# Changing a nanobody against a bacterial acetyltransferase

The starting design is a 118-residue nanobody (VHH), modelled with all three CDR loops against a bacterial GCN5-related N-acetyltransferase. The target sequence may represent just one domain of that protein.

Target: MSIEYSTTRPVSGPQLADVFRRSGIRRPVDDLARMERMAHAADLMVTAWDGERLVGVARSLTDFCFCCYLSDLAVDRAYQRQGIGKRLVEMTREALSDEVMLLLLAAPTAMSYYPHIGFDKADNAWRIPRKR

Starting nanobody: EVQLQESGGGLVQAGGSLRLSCAASGSSKDILRMGWYRQAPGKQREVVAVIKANGSITYVDSVKGRFTISRDNAKNTVYLQMNSLKPEDTAVYYCNVTVAGSPGGGEWGKGTLVTVSS

Predicted structure:
Amino acid sequence: MSIEYSTTRPVSGPQLADVFRRSGIRRPVDDLARMERMAHAADLMVTAWDGERLVGVARSLTDFCFCCYLSDLAVDRAYQRQGIGKRLVEMTREALSDEVMLLLLAAPTAMSYYPHIGFDKADNAWRIPRKR
Amino acid sequence: EVQLQESGGGLVQAGGSLRLSCAASGSSKDILRMGWYRQAPGKQREVVAVIKANGSITYVDSVKGRFTISRDNAKNTVYLQMNSLKPEDTAVYYCNVTVAGSPGGGEWGKGTLVTVSS
Repeated sequence: MSIEYSTTRPVSGPQLADVFRRSGIRRPVDDLARMERMAHAADLMVTAWDGERLVGVARSLTDFCFCCYLSDLAVDRAYQRQGIGKRLVEMTREALSDEVMLLLLAAPTAMSYYPHIGFDKADNAWRIPRKR
Repeated sequence: EVQLQESGGGLVQAGGSLRLSCAASGSSKDILRMGWYRQAPGKQREVVAVIKANGSITYVDSVKGRFTISRDNAKNTVYLQMNSLKPEDTAVYYCNVTVAGSPGGGEWGKGTLVTVSS
């Protein structure tokens, strides 16, 4: 299997929706206008490709000099458990300087995963949930 | 270390056009964002246009419809096509790029002067 990674290859809203749908991540995949806005607004997109097929994505918002929020980490179910998710996170960290904090909110089923790849647990997070 | 070389500035009459280029060399790492900024005499440096690796583009309102930013990823070069130039566009124009992993929010070129005479 030859998975190629990129920090610069463009991703359309439909491609983002497709990999989100195939990954099982809970995102508004049927709202293509919103998916297009999400793809366009991202500051850092690290992607994994099997030929022309987008099979993984780490989508982040960042100023590149202080903070980065890794909003979506999604890997196609058929490609999971092959290290793609780990590689996407590693490449996200590598694209950021050591001046930048990388922050995410883990799905409940992934709470044990992130410490193993170097994340500290943050006990001081507060959020206002999205209404939709 | 990335090195930035701007070119294309000069003197032009109002209504005219110029095309600025900024070539980035000396980096093996990806360039994630490229942009043009300008500084008029006595003013603060302001953003003109930014293009991200995903192709998304933002312009300051005063140049929308007149200026077009583009990039050539094979050459690591960003361009600014400046049409319908006005005297208020007179400024030193700076290239800024964000290189993967680099501190400080990006690298700056030395600038190229654009003078628009009325």

Residues are numbered sequentially along each chain, not by an antibody scheme. All structures and binding outcomes here are computed, and none comes from an experiment.

In the nanobody's CDR1, D30 hydrogen-bonds to target T7 and rests on T8, while L32 lies against L44 and F64. In CDR2, K52 forms a salt bridge with target D43, A53 touches T8, and K52, N54 and S56 hydrogen-bond to the target backbone from A39 to A42. In CDR3, T98 meets target F64, A100 and G101 meet A95, and P103 and G104 meet E99.

Each mutant makes one change to the nanobody and is compared with the incumbent, the best design so far.

## 1. K52R

How does K52R, in CDR2, look for binding?

Prediction: Poor; binding deteriorates. The lysine pairs with target D43 and hydrogen-bonds to the backbone of A41. The mutant has no reliably modelled position on the target, so its contacts are unknown. Arginine keeps the positive charge, which suggests that size and shape also matter here.

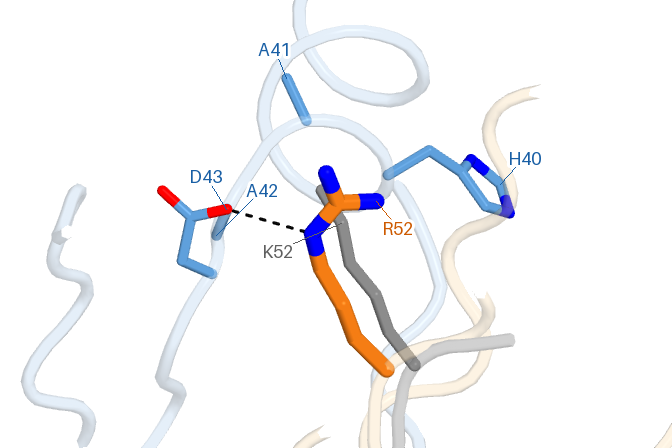
K52R beside target H40, A41, A42 and D43, with the old side chain gray, the new one orange and target residues blue. These views use one predicted model apiece and draw its polar contacts as dashes; the description keeps to bonds found in a majority of the models.

## 2. S102L

Would S102L, in CDR3, tighten or loosen the grip on the target?

Prediction: Neither, likely. Serine only grazes target S97, and leucine grazes S97 and F64. A hydrophobic side chain generally helps when it is buried, and this one seems too peripheral. The starting design remains the incumbent.

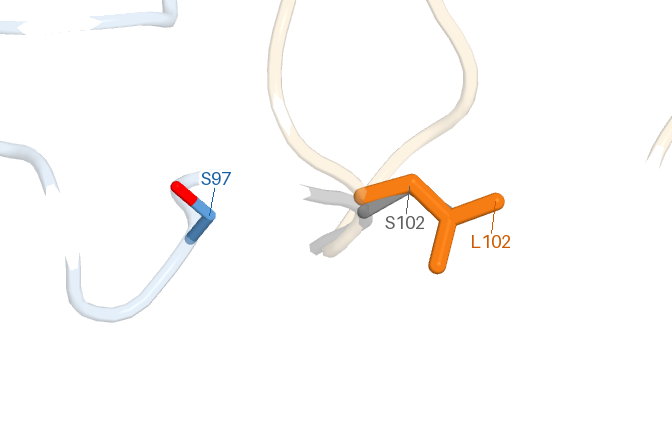
S102L shown with target S97.

## 3. G104F

Which binds more strongly, the CDR3 mutant G104F or the incumbent?

Prediction: The incumbent, by a wide margin. Its glycine hydrogen-bonds through the backbone to target E99. The mutant cannot be placed with confidence. A bulky ring may crowd this spot or deny the loop a shape that glycine permits.

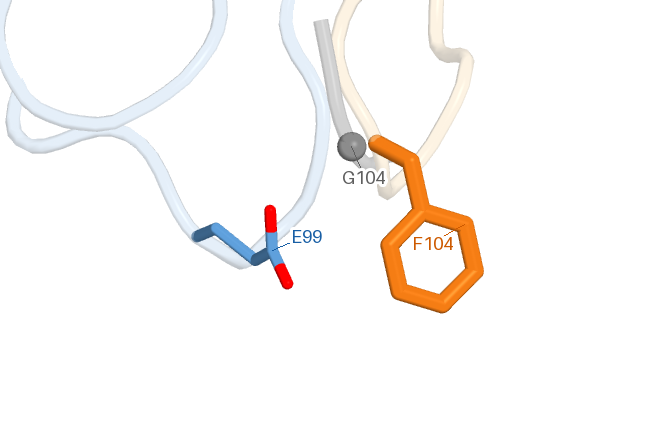
G104F shown with target E99.

## 4. G105V

What is the outlook for binding with G105V, one step along CDR3?

Prediction: Unfavorable; binding weakens. Glycine only brushes target C65, and the mutant's placement is uncertain. So faint a contact does not explain the loss, though branched valine could restrict the loop's backbone.

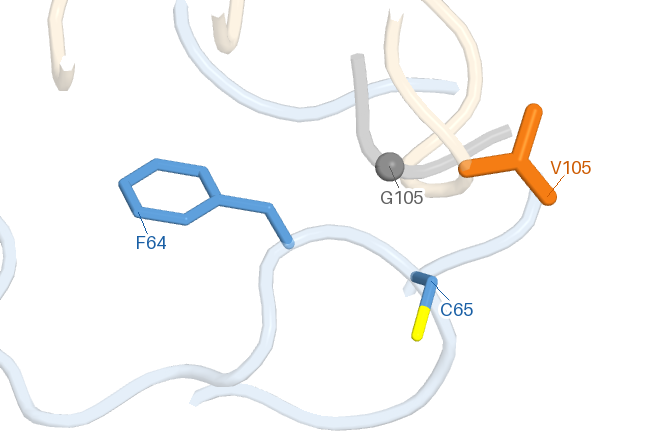
G105V shown with target F64 and C65.

## 5. N54Q

Does N54Q, in CDR2, firm up or relax the hold on the target?

Prediction: It firms it up. Asparagine hydrogen-bonds to the backbone of target A39 and A42. Glutamine bonds instead to the backbone of T7 and M45, and nestles against T8 and P10. One extra methylene apparently lets the same neutral amide bridge the target's N-terminal loop and a strand. N54Q joins the incumbent.

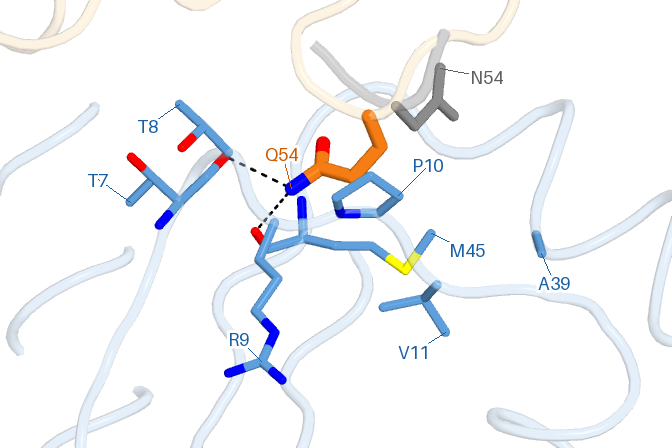
N54Q among target T7, T8, P10, A39 and M45.

## 6. G104N

Rank the CDR3 change G104N against the incumbent: which binds more strongly?

Prediction: The incumbent does. Glycine's backbone hydrogen bond to target E99 gives way to a glancing contact. Asparagine is smaller and more polar than phenylalanine, yet it too is unfavorable, hinting that this position is best without a side chain.

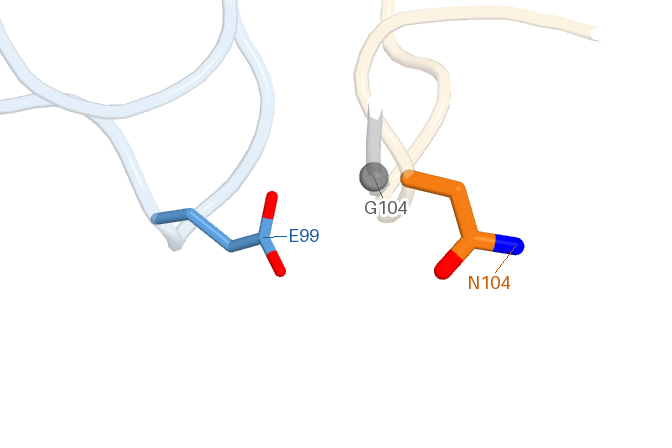
G104N shown with target E99.

## 7. G101D

How does binding fare with G101D, in CDR3?

Prediction: Poorly; it declines. Both residues make the same backbone-to-backbone hydrogen bond with target A95, so the contacts leave the result unexplained. Placing a negative charge near target E94 is one possible cost.

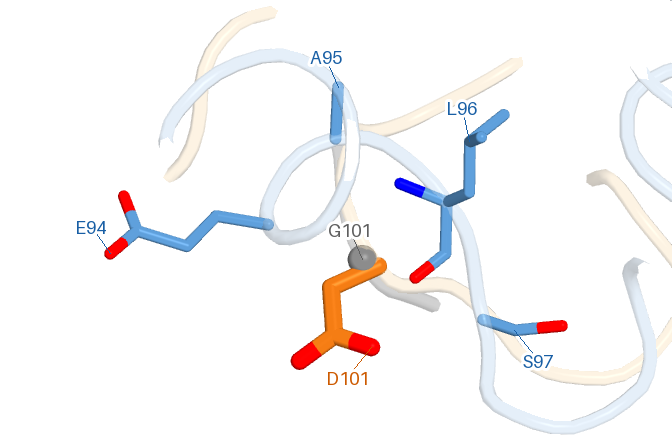
G101D beside target E94, A95, L96 and S97.

## 8. S56Y

Would S56Y, in CDR2, tighten or loosen the grip?

Prediction: Tighten it. Serine touches target H40 and hydrogen-bonds to its backbone. Tyrosine lies against both A39 and H40 and reaches the backbone of V11 with a hydrogen bond. Nearby, the nanobody's K52 picks up a bond to the H40 backbone while losing some close packing with D43. The ring probably helps by covering more of the helix while carrying a hydroxyl to a new partner. The incumbent now has N54Q and S56Y.

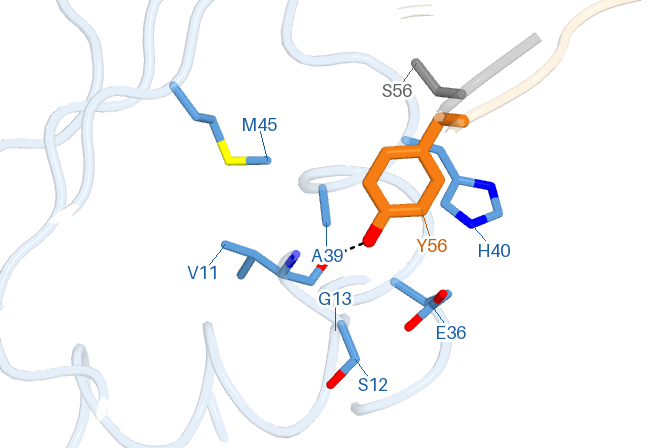
S56Y among target V11, E36, A39 and H40.

## 9. Q54R

Between the CDR2 mutant Q54R and the incumbent, which is the stronger binder?

Prediction: The incumbent, by far. Glutamine bonds to the backbone of target T7 and M45 and fits against T8, P10 and M45. No dependable binding arrangement emerges with arginine, which may be too long or too charged for this niche.

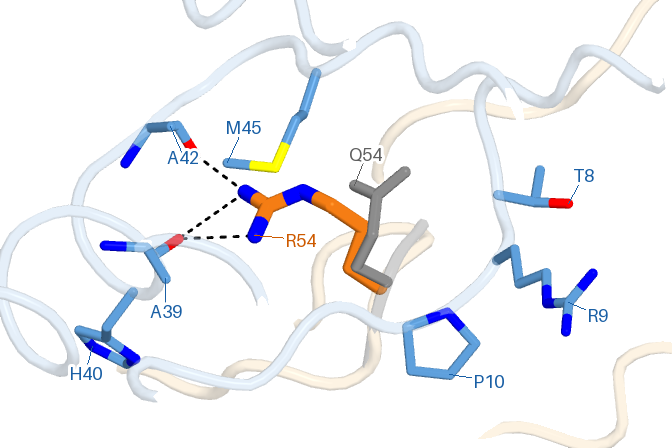
Q54R among target T8, P10, A39, A42 and M45.

## 10. G104T

How does G104T, in CDR3, look for binding?

Prediction: Poor; binding falls off. The backbone bond to target E99 disappears, and threonine keeps no consistent contact with the target. With aromatic, amide and hydroxyl side chains all disfavored, glycine's small size or flexibility is the likely requirement.

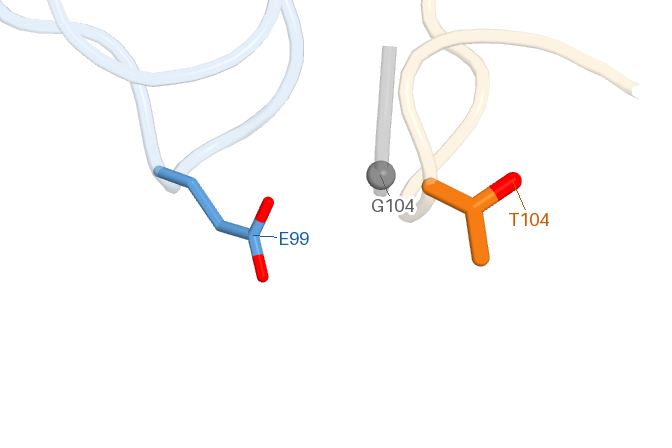
G104T shown with target E99.

## 11. T98I

Does T98I, in CDR3, strengthen or weaken the hold?

Prediction: It strengthens it. Both residues sit against target F64, so the partner is unchanged. Isoleucine keeps threonine's branching but replaces the hydroxyl with hydrocarbon, which plausibly suits an aromatic ring better. T98I is carried forward with N54Q and S56Y.

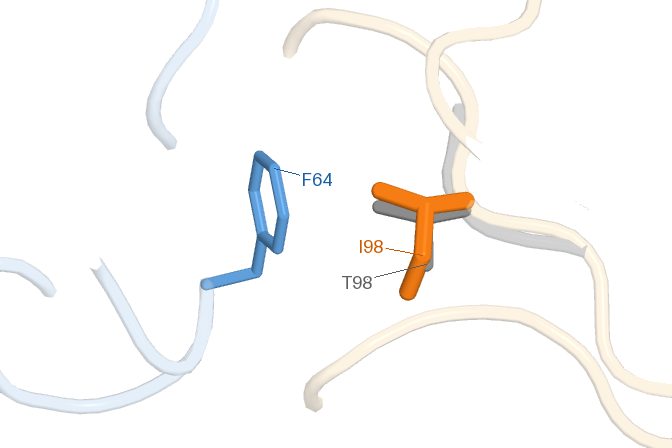
T98I shown with target F64.

## 12. A53S

Set A53S, in CDR2, against the incumbent: which binds more strongly?

Prediction: The incumbent. Serine keeps alanine's contact with target T8 and adds a hydrogen bond to the T7 backbone. However, the nanobody's D30 loses its packing with T8, and Q54 loses its packing with M45. The added bond seems not to repay the disturbance to its neighbors.

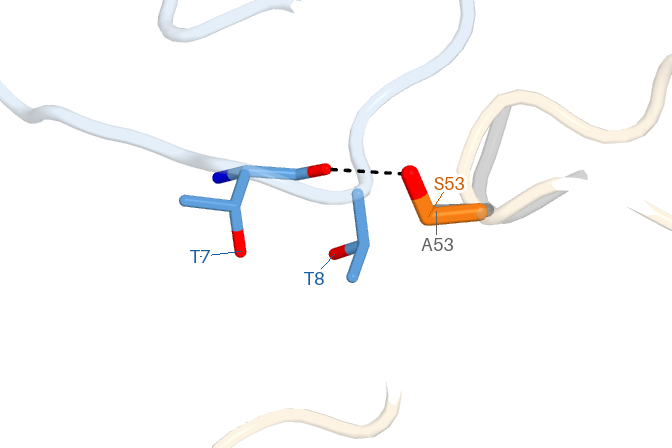
A53S beside target T7 and T8.

## 13. K52N

What are the prospects for binding with K52N, in CDR2?

Prediction: Very poor; binding drops sharply. In the incumbent, lysine bonds to the backbone of target H40, A41 and A42 and pairs with D43. Asparagine retains only the A42 bond. The nanobody's Q54 also lets go of M45, and Y56 loses its bond to V11. Taken with K52R, this suggests that the site needs lysine's combination of reach, charge and a compact tip.

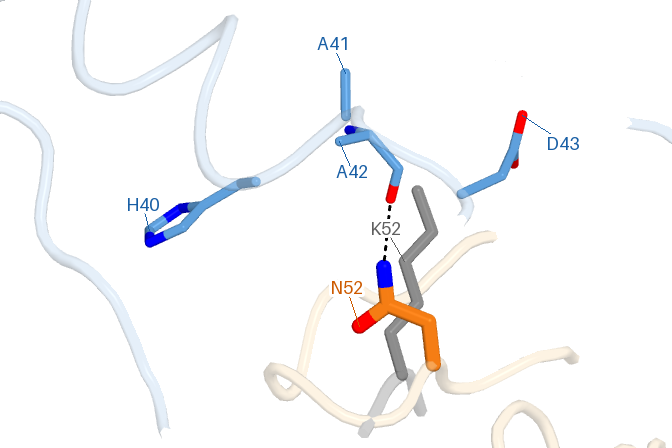
K52N beside target H40, A41, A42 and D43.

## 14. D30Y

Would D30Y, in CDR1, tighten or loosen the grip?

Prediction: Loosen it. Aspartate hydrogen-bonds to target T7 and touches T8, whereas tyrosine merely leans on T7. The nanobody's Q54 also loses its packing with M45, and Y56 loses a hydrogen bond it makes to target E36 in the incumbent. The ring appears to cost a useful polar contact and unsettle CDR2.

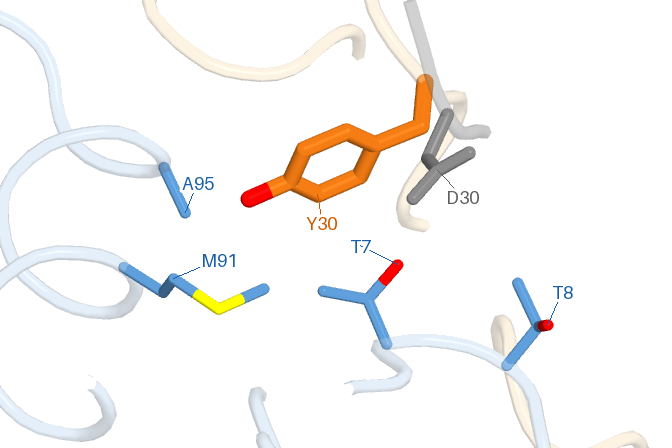
D30Y shown with target T7, T8, M91 and A95.

## 15. Q54R

With T98I now present, which binds more strongly, Q54R or the incumbent?

Prediction: The incumbent, by a large margin. This time arginine can be placed. It touches target T8 and M45, but bonds to the backbone of A39 and A42, as the original asparagine did, rather than T7 and M45. The nanobody's Y56 loses its E36 bond and its packing with A39. Which backbone groups position 54 reaches may matter more than simply making hydrogen bonds.

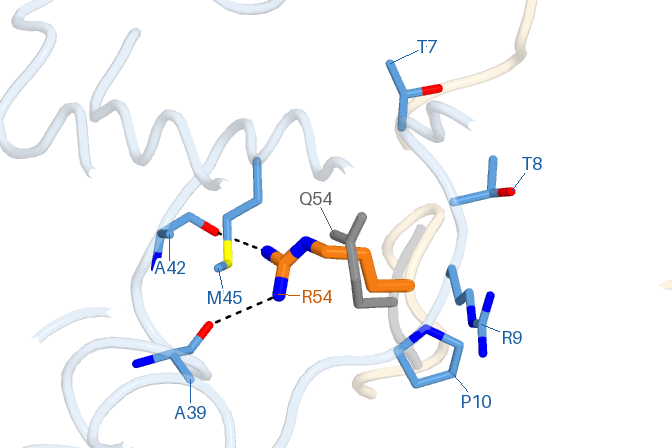
Q54R among target T7, T8, A39, A42 and M45.

## 16. Q54K

How does Q54K, in CDR2, look for binding?

Prediction: Very poor; binding deteriorates greatly. Lysine bonds to the backbone of target A42 and touches M45, giving up glutamine's two backbone bonds and its contacts with T8 and P10. The nanobody's Y56 loses its bond to E36. Glutamine can both donate and accept hydrogen bonds, while lysine and arginine side chains only donate, and their charge may be unwelcome so near the nanobody's K52.

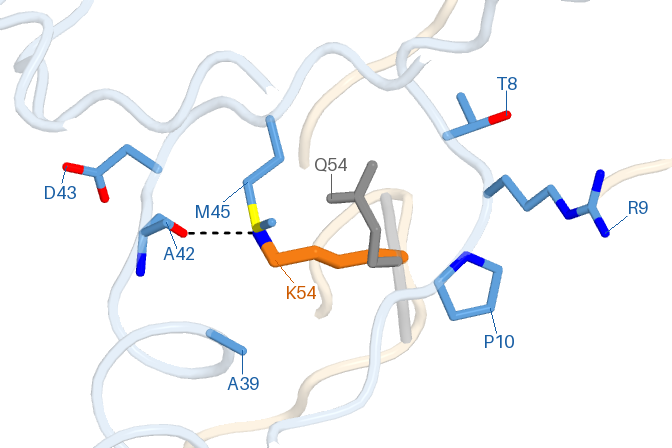
Q54K among target T8, P10, A42 and M45.

## The resulting design

The best design carries N54Q, S56Y and T98I. It is predicted to bind far better than the start, with moderate confidence in the modelled interface. In that model, the nanobody's I57 backbone and T58 also hydrogen-bond to target H40.

Final nanobody: EVQLQESGGGLVQAGGSLRLSCAASGSSKDILRMGWYRQAPGKQREVVAVIKAQGYITYVDSVKGRFTISRDNAKNTVYLQMNSLKPEDTAVYYCNVIVAGSPGGGEWGKGTLVTVSS

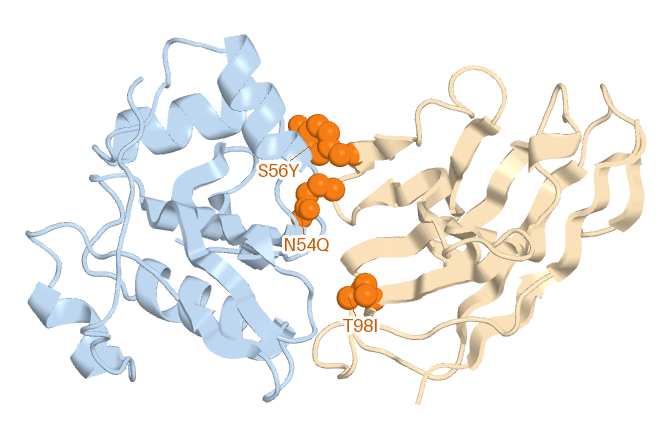
The whole final complex, with the target pale blue, the nanobody pale orange and the side chains that differ from the start as orange spheres.

## What does this target want from a binder?

The predictions favor a CDR2 that reaches the target's exposed backbone. That means lysine at 52 for H40 to D43, neutral glutamine at 54 to bridge T7 and M45, and tyrosine at 56 to cover A39 and H40 while bonding to V11 and E36. Alanine at 53 and aspartate at 30 are preferred beside target T7 and T8.

Against target F64, they favor hydrophobic isoleucine at 98, with the untested L32 touching the same ring. Further along CDR3, they favor keeping glycine at 101 and 104, whose backbones bond to target A95 and E99, and at 105. Leucine at 102 makes little difference.

They argue against replacing K52, even with arginine, against a positive charge at 54, and against side chains in place of those glycines. They also disfavor serine at 53 and tyrosine at 30, where the new contact comes with the loss of neighboring ones.